# Mutating a nanobody against a Bifidobacterium acetyltransferase

The target is a GNAT family acetyltransferase from Bifidobacterium commune.

Target sequence: MIVLFNDLELQWALKNATDLDRRLFGDQAWGYEVMSHEVMDTSRTYIADITESEKAMNVDNERDDNQPNVQSLEMYDSQRLIMRGYAGIWIGDGKAEIMTVGVDNNYRRQGIAGRMLDWLINYARINDVGRISLEVLADNQTAQQLYHSRGFEDIGLLSNYYASQGKDCIKMVLDLKEHIMGFSAKGIRMEQQ

Starting nanobody, numbered sequentially along the chain: QVQLVESGGGLVQAGGSLRLSCAASGSISSIDIMGWYRQAPGKERELVAAIRRLLGTTYYADSVKGRFTISRDNAKNTVYLQMNSLKPEDTAVYYCAARPLGSRFFYWGQGTQVTVSS

The two are predicted to dock like this:
């Protein structure tokens, strides 16, 4: 289930996100201190996808509608939790940037990245954002396909942007003004539920 | 694209001081965070100190608190690391890093060697 980092025990959330970020991004990982700064900055919003350990899940997850049983865990018990992914967004001046979307390799291909991305896009709409931007490695076709499936379009190549990795980056954008009108003939209305 | 140029590294005796400089050039319009990382042989790169360019908020690793000071000159797009009371364990390659506002990723400098002899 998707939760705000603010609803998690801070030290647990920072440790788990830092560990995931290191595994996913290597020499471009933020480390604990930059992660802490991101989570605490009021211009940023960070979310996690969490699940209970297999032992705890057999006790608590009996909801028919697939909603997490958050009421039995008023504040999430960090000793029973697994972070499957994390994501964050910056908002300022009617614009947004997706700062990161990361999913643990053991939990890929379960729609986690897509659901977190959908959450961030909806959050941007609610905050009157007109345009969302992001940067993705040029050789990360899986992430690019996910972003394209949500209506992001390539607007430029940033050559050798990650000098430590020697890799190019693609700048992508999603314009939200067309999706705000609520009368699209294409099925975009279905995304406004 | 942002380019970062470090200077001020060198050899110094324990207890001595060095001042590192990092000048940013290129497409520098919205650099949010600038800072210093270091990497000793056989160790992972670690954050030493960082500063928010516009707010001036600073961060220091516990190992350098009270000895190192990060500062900025926004007119020159330059950050400085004043390193006092240097120890042999401060010996490393020091890298300048900068992150644009709203960006996930850092630009990196080439690194400058700091060697602290006992």

Every structure and outcome here comes from a computed prediction, and none was measured at the bench.

## Step 1: Position 33

Changing I to V at position 33, in CDR1, is predicted to impair binding. The binder's I33 only grazes the target's H37, and with valine the model cannot place the nanobody reliably. Shortening a side chain that hardly reaches the target may remove what little it offers, though so faint a contact does not fully explain the result. The starting design remains the incumbent.

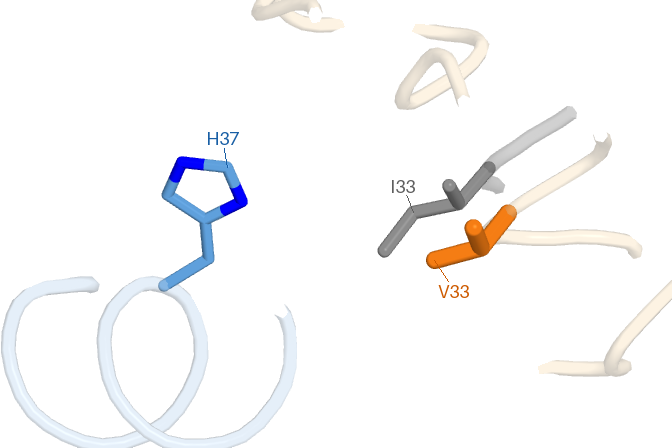
I to V at position 33 beside the target's H37, with the old side chain gray, the new one orange and target residues blue. Each close-up shows one of several predicted models, with close polar atoms joined by dashes; a bond that most other predictions lack is treated as absent in the text.

## Step 2: Positions 106 and 107

F to I at position 106, together with Y to V at position 107, makes the nanobody less likely to bind, by the model. In the incumbent's CDR3, F106 rests against the target's W30 and hydrogen-bonds through its backbone to Q28, while Y107 lies against the target's Y161. The variant has no dependable pose. Small branched side chains probably cannot replace these ring contacts, but either mutation could be responsible, and both are dropped.

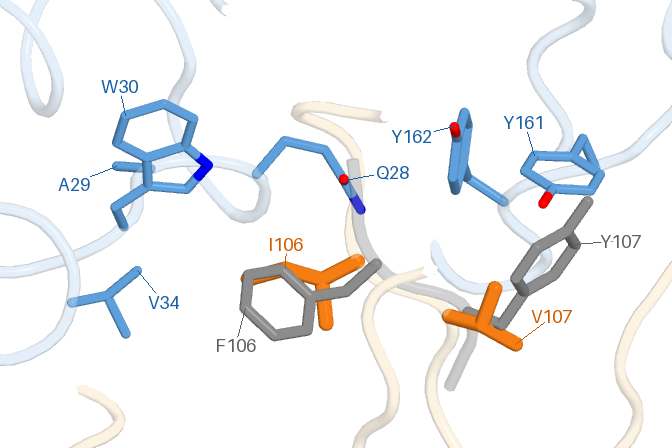
F to I at position 106 and Y to V at position 107, with the target's Q28, W30 and Y161.

## Step 3: Positions 52 and 102

Pairing R to E at position 52 with G to N at position 102 is predicted to improve binding. In CDR2, R52 had a salt bridge to the target's D41 and both hydrogen-bonded and packed with H37, but it sat near the like charge of the target's R44. E52 merely brushes H37.

In CDR3, G102 only skimmed the target's E97 and M99. N102 hydrogen-bonds to R44 and settles against W90 and E97, while the binder's L101 leaves W90. The new amide contact and the relief of repulsion may together outweigh the lost salt bridge. Both mutations enter the incumbent.

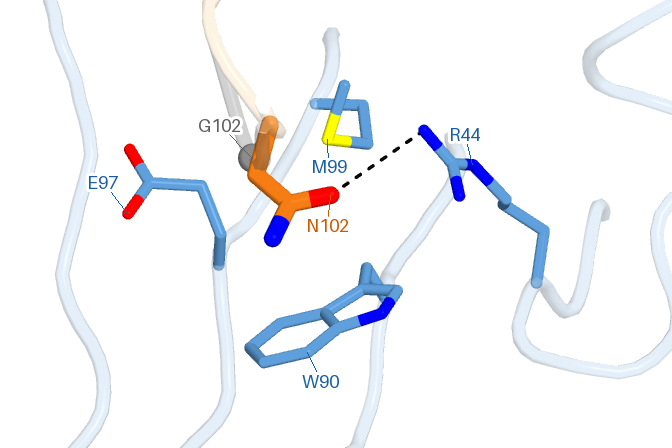
G to N at position 102, among the target's R44, W90, E97 and M99.

## Step 4: Positions 99 and 104

With R to Y at position 99 and R to Y at position 104, both in CDR3, the design is far less likely to bind, by the model. The binder's R99 pairs with the target's E38, despite lying near R44. R104 forms a salt bridge with the target's D21, lies against F25 and W30, and hydrogen-bonds to the Q28 backbone and, through its own backbone, to W30. No convincing pose survives. Neutral tyrosine can replace neither salt bridge, although this pair cannot tell us which loss matters more. The incumbent stays.

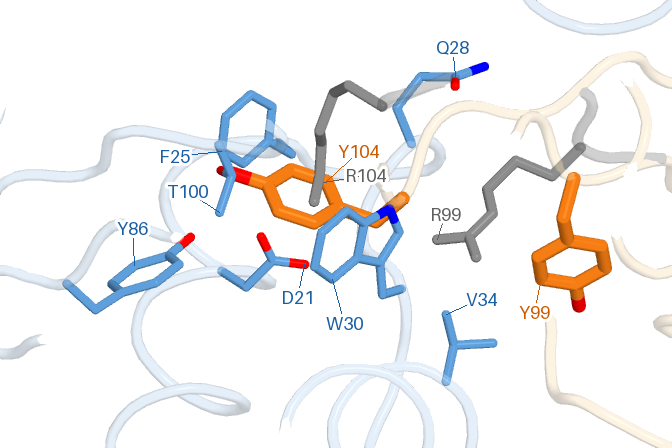
R to Y at positions 99 and 104, overlaid on the earlier design's pose, with the target's D21, F25, Q28 and W30.

## Step 5: Positions 105 and 107

Binding is predicted to suffer from F to N at position 105 combined with Y to V at position 107. The binder's F105 occupies a largely hydrophobic site formed by the target's F25, Q28, E135, V136, L137, Y161 and C169. N105 gives this up and rests against Y162, while V107 keeps only a glancing touch on Y161 and Y162. A small polar amide seems a poor filler for that site, though the valine may share the blame. Neither is kept.

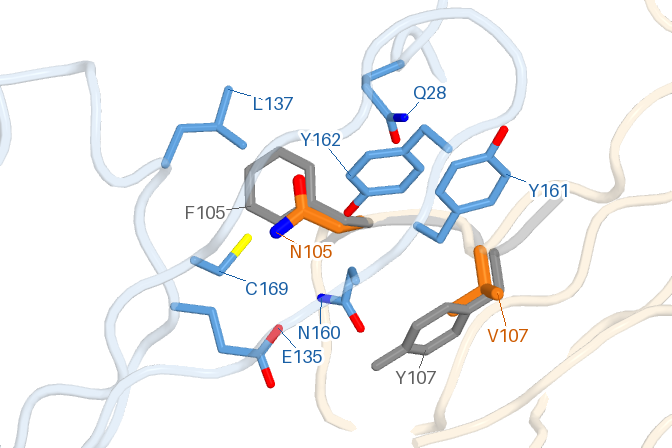
F to N at position 105 and Y to V at position 107, near the target's L137, Y161, Y162 and C169.

## Step 6: Positions 33 and 59

The model rates the nanobody more likely to bind after I to W at position 33 and Y to N at position 59. Where isoleucine just reached the target's H37, the binder's W33 spreads across the target's helical E33, V34 and H37. In CDR2, N59 sits against the target's E33, which Y59 had only grazed in the incumbent. The broad indole is a plausible source of the gain, but it is not tested alone. Both are carried forward.

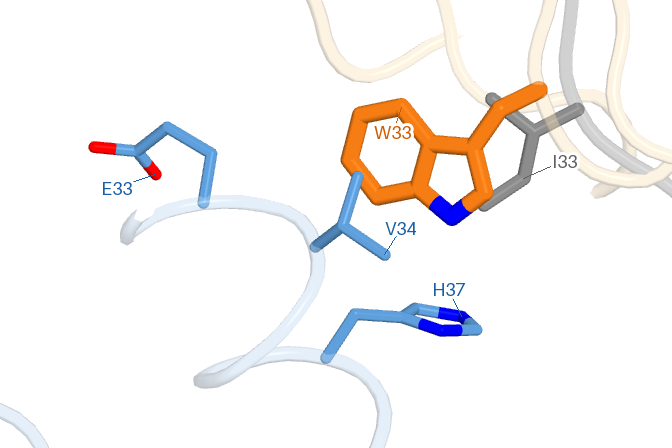
I to W at position 33, facing the target's E33, V34 and H37.

## Step 7: Position 104

R to K at position 104 is predicted to impair binding. Lysine keeps the contact with the target's F25 and the backbone hydrogen bond to W30, and adds a hydrogen bond to T100. However, it loses the D21 salt bridge, the bond to the Q28 backbone and the packing against W30 and M99. Nearby, the binder's N102 slips off E97 and F105 off F25. Positive charge alone appears insufficient, as this site probably needs the reach and flat, hydrogen-bonding head of arginine. R104 stays.

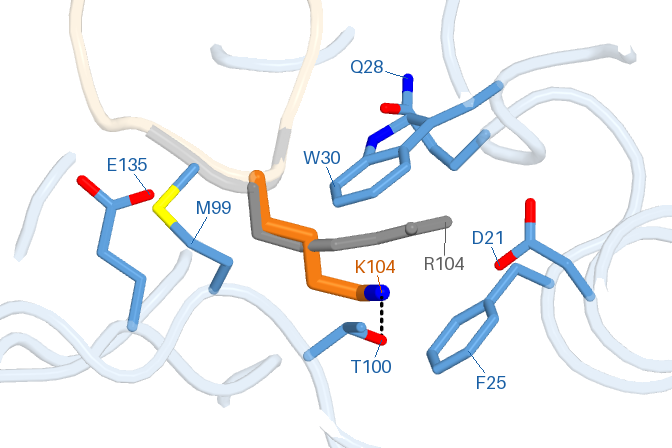
R to K at position 104, surrounded by the target's D21, F25, Q28, W30 and T100.

## Step 8: Positions 103 and 104

A large drop in predicted binding follows S to N at position 103 with R to I at position 104. The binder's S103 had hydrogen-bonded to the target's E135 and Y161, and the model now finds no trustworthy placement. Isoleucine has neither the charge for D21 nor a side-chain donor for the Q28 backbone. That could account for much of the damage, leaving the asparagine's effect unknown. The incumbent is unchanged.

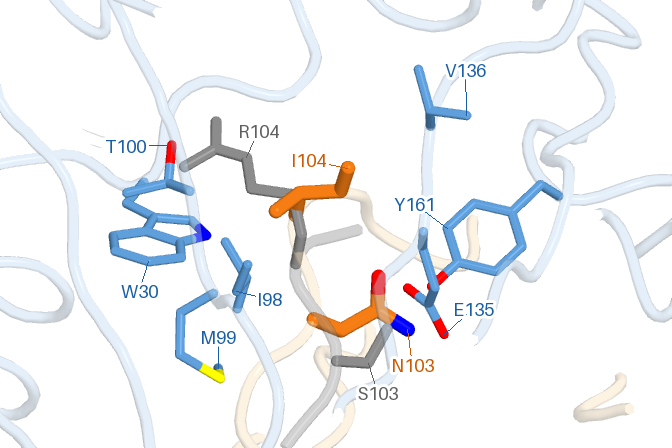
S to N at position 103 and R to I at position 104, superimposed on the earlier pose, with the target's W30, T100, E135 and Y161.

## Step 9: Positions 99 and 101

R to L at position 99 and L to E at position 101 together make binding more likely, by the model. The binder's L99 gives up the salt bridge to the target's E38, escapes the repulsion from R44, and lightly touches W30 and V34. Position 101 makes no consistent target contact before or after.

Elsewhere, the binder's R104 gains packing and a hydrogen bond with the target's T100, and framework R45 meets Q165. The binder's D32 no longer sits near the like-charged E38, while N102 loses its contact with E97 and Y107 its packing with Y161. The benefit may come from reduced repulsion and a resettled loop. Both mutations join the incumbent.

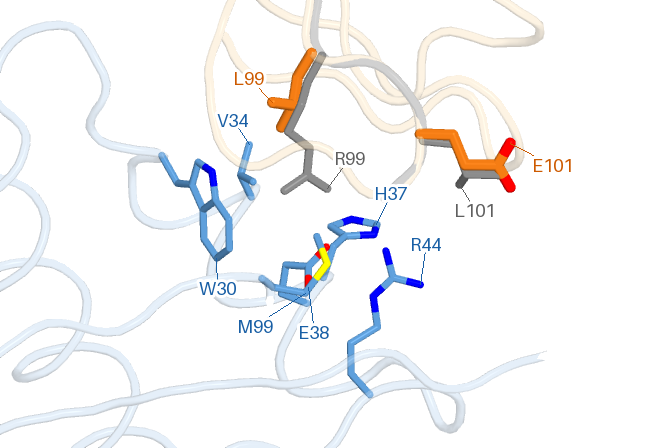
R to L at position 99 and L to E at position 101, with the target's W30, V34, E38 and R44.

## Step 10: Position 105

On its own, F to H at position 105 is predicted to impair binding severely. Histidine still meets the target's E135, L137 and C169, but loses F25, Q28 and V136, and the binder's R104 loses its hydrogen bond to T100. The smaller, more polar ring apparently fills this greasy site incompletely, so phenylalanine is retained.

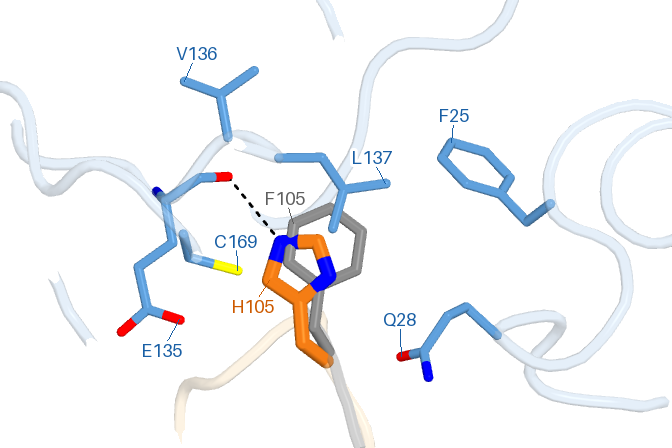
F to H at position 105, with the target's F25, Q28, E135, V136, L137 and C169.

## Step 11: Positions 103 and 104

The variant with S to K at position 103 and R to N at position 104 is much less likely to bind, by the model. In the incumbent, S103 lies in light contact with the target's W30, M99 and E135, while R104 ties together D21, F25, Q28, W30, M99, T100 and E135. The variant cannot be docked with any assurance. Asparagine is short and neutral, and a lysine next door does not rescue the design and may crowd it. Both are discarded.

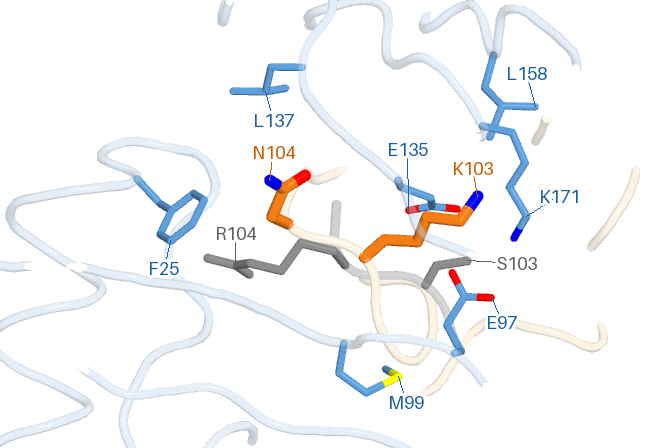
S to K at position 103 and R to N at position 104, laid over the earlier pose, near the target's F25, M99 and E135.

## Step 12: Position 59

N to P at position 59 is predicted to improve binding. Both residues lie against the target's E33, so the contacts do not explain the difference. Proline may help by restricting the local backbone, but that is conjecture. P59 becomes part of the incumbent.

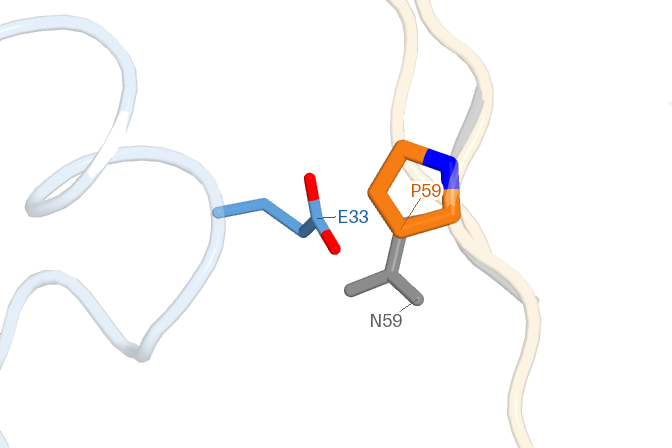
N to P at position 59, next to the target's E33.

## Step 13: Position 99

By the model, L to I at position 99 leaves the nanobody less likely to bind. Isoleucine presses more firmly on the target's V34 than leucine did, and the binder's F106 picks up A29. However, R104 loses both its packing and its hydrogen bond with the target's T100. Branching close to the backbone may shift CDR3, trading a local gain for a poorer fit farther along. Leucine stays.

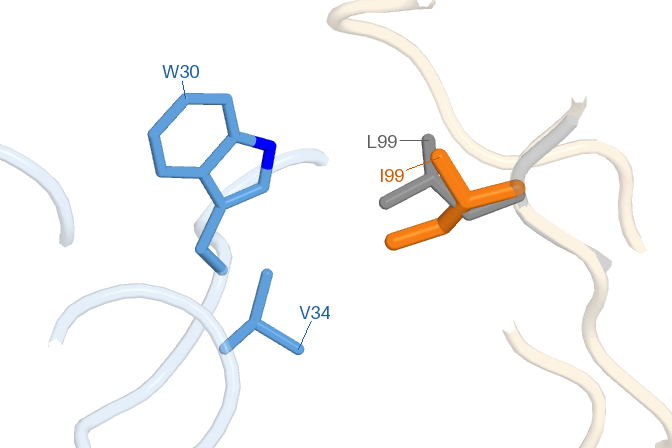
L to I at position 99, beside the target's W30 and V34.

## Step 14: Positions 33 and 106

Combining W to Y at position 33 with F to H at position 106 is predicted to impair binding greatly. The binder's Y33 keeps the target's V34 and H37 but loses E33. H106 retains W30 and the backbone bond to Q28, but loses the packing against Q28 and the backbone bond to N160. The binder's E52 also comes off H37, and R104 loses its T100 hydrogen bond. Both smaller rings cover less surface, and their costs cannot be separated. The incumbent holds.

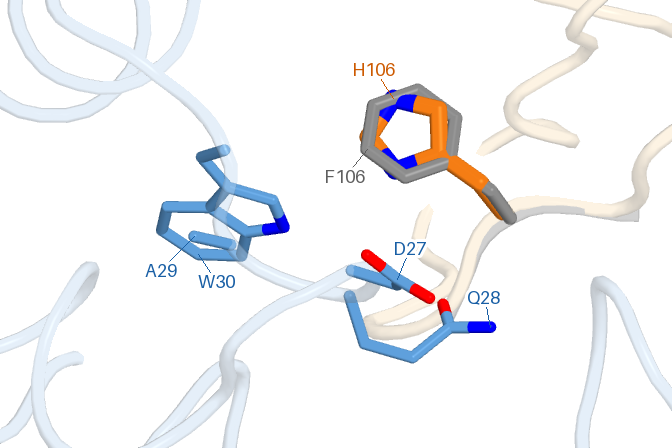
F to H at position 106, with the target's D27, Q28, A29 and W30.

## Step 15: Positions 106 and 107

The model finds binding far less likely with F to V at position 106 and Y to F at position 107. The binder's V106 keeps only the backbone bond to the target's Q28, losing the bond to N160 and the packing against Q28 and W30. Y107 had just skimmed the target's L158, S159 and N160, and F107 makes no lasting contact. R104 again loses its T100 hydrogen bond. Losing the ring at 106 looks the likelier cause, though it is not isolated. Neither mutation is adopted.

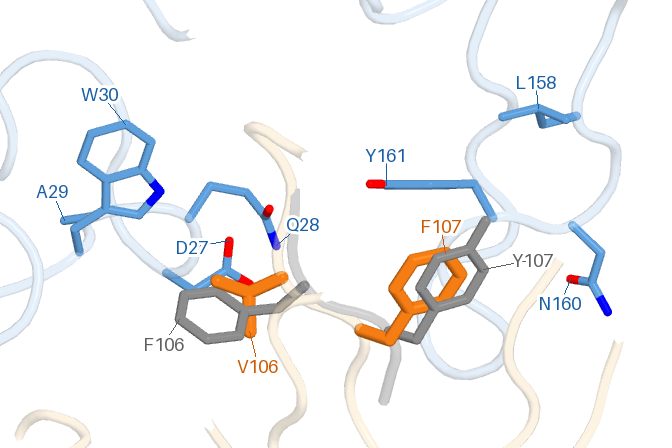
F to V at position 106 and Y to F at position 107, with the target's Q28, W30, L158 and N160.

## Step 16: Position 105

Predicted binding is impaired by F to L at position 105. Leucine touches the target's Q28, L137 and Y161 but leaves F25, E135, V136 and C169. The binder's Y107 regains Y161, while R104 loses its backbone bond to E135 and framework Q110 parts from Y162. Hydrophobicity alone seems insufficient without the size and flat shape of a phenyl ring. F105 is kept.

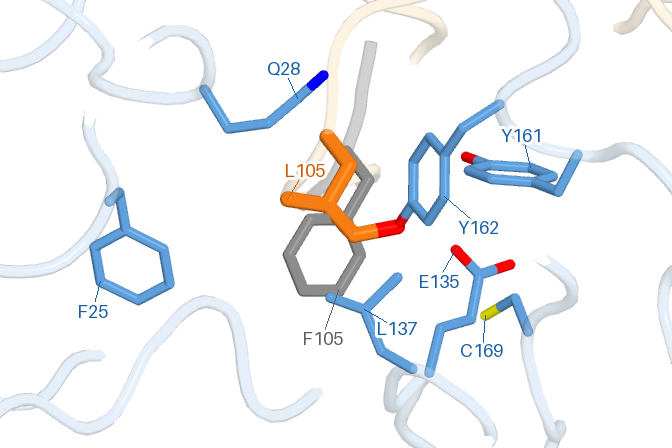
L in place of F at position 105, among the target's F25, E135, L137, Y161 and C169.

## The final design and what the target wants

The best design is the incumbent from step 12, carrying W33, E52, P59, L99, E101 and N102. It is far more likely to bind than the start, by the model, and its interface is predicted with confidence.

Final sequence: QVQLVESGGGLVQAGGSLRLSCAASGSISSIDWMGWYRQAPGKERELVAAIERLLGTTPYADSVKGRFTISRDNAKNTVYLQMNSLKPEDTAVYYCAALPENSRFFYWGQGTQVTVSS

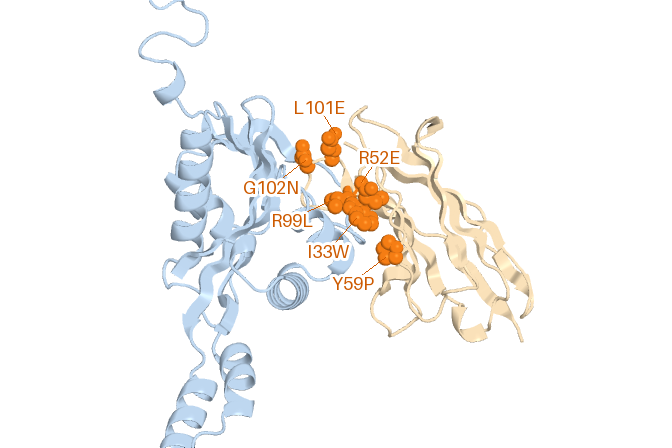
The final complex, with the target pale blue, the binder pale orange and the side chains that differ from the start as orange spheres.

The predictions favor an interface centered on the binder's CDR3. Position 104 wants arginine, pairing with the target's D21 and reaching F25, Q28, W30 and T100. Position 105 wants phenylalanine in the site lined by the target's F25, V136, L137 and C169. Phenylalanine at 106, against Q28 and W30, and serine at 103, bonded to E135, also look worth keeping, although neither was changed alone.

Around this core, the model favors asparagine at 102 facing the target's R44 and W90, and tryptophan at 33 across the target's E33, V34 and H37, each gained as part of a pair. It prefers proline to asparagine at 59 and leucine to isoleucine at 99. The binder's framework adds contacts with the target's L158, S159, Y161, Y162 and Q165.

The predictions argue against replacing R104, even with lysine, and against smaller or more polar side chains at 105 and 106. Arginines near the target's R44 appear dispensable, even when they form salt bridges, since both designs that removed one while keeping R104 improved in predicted binding.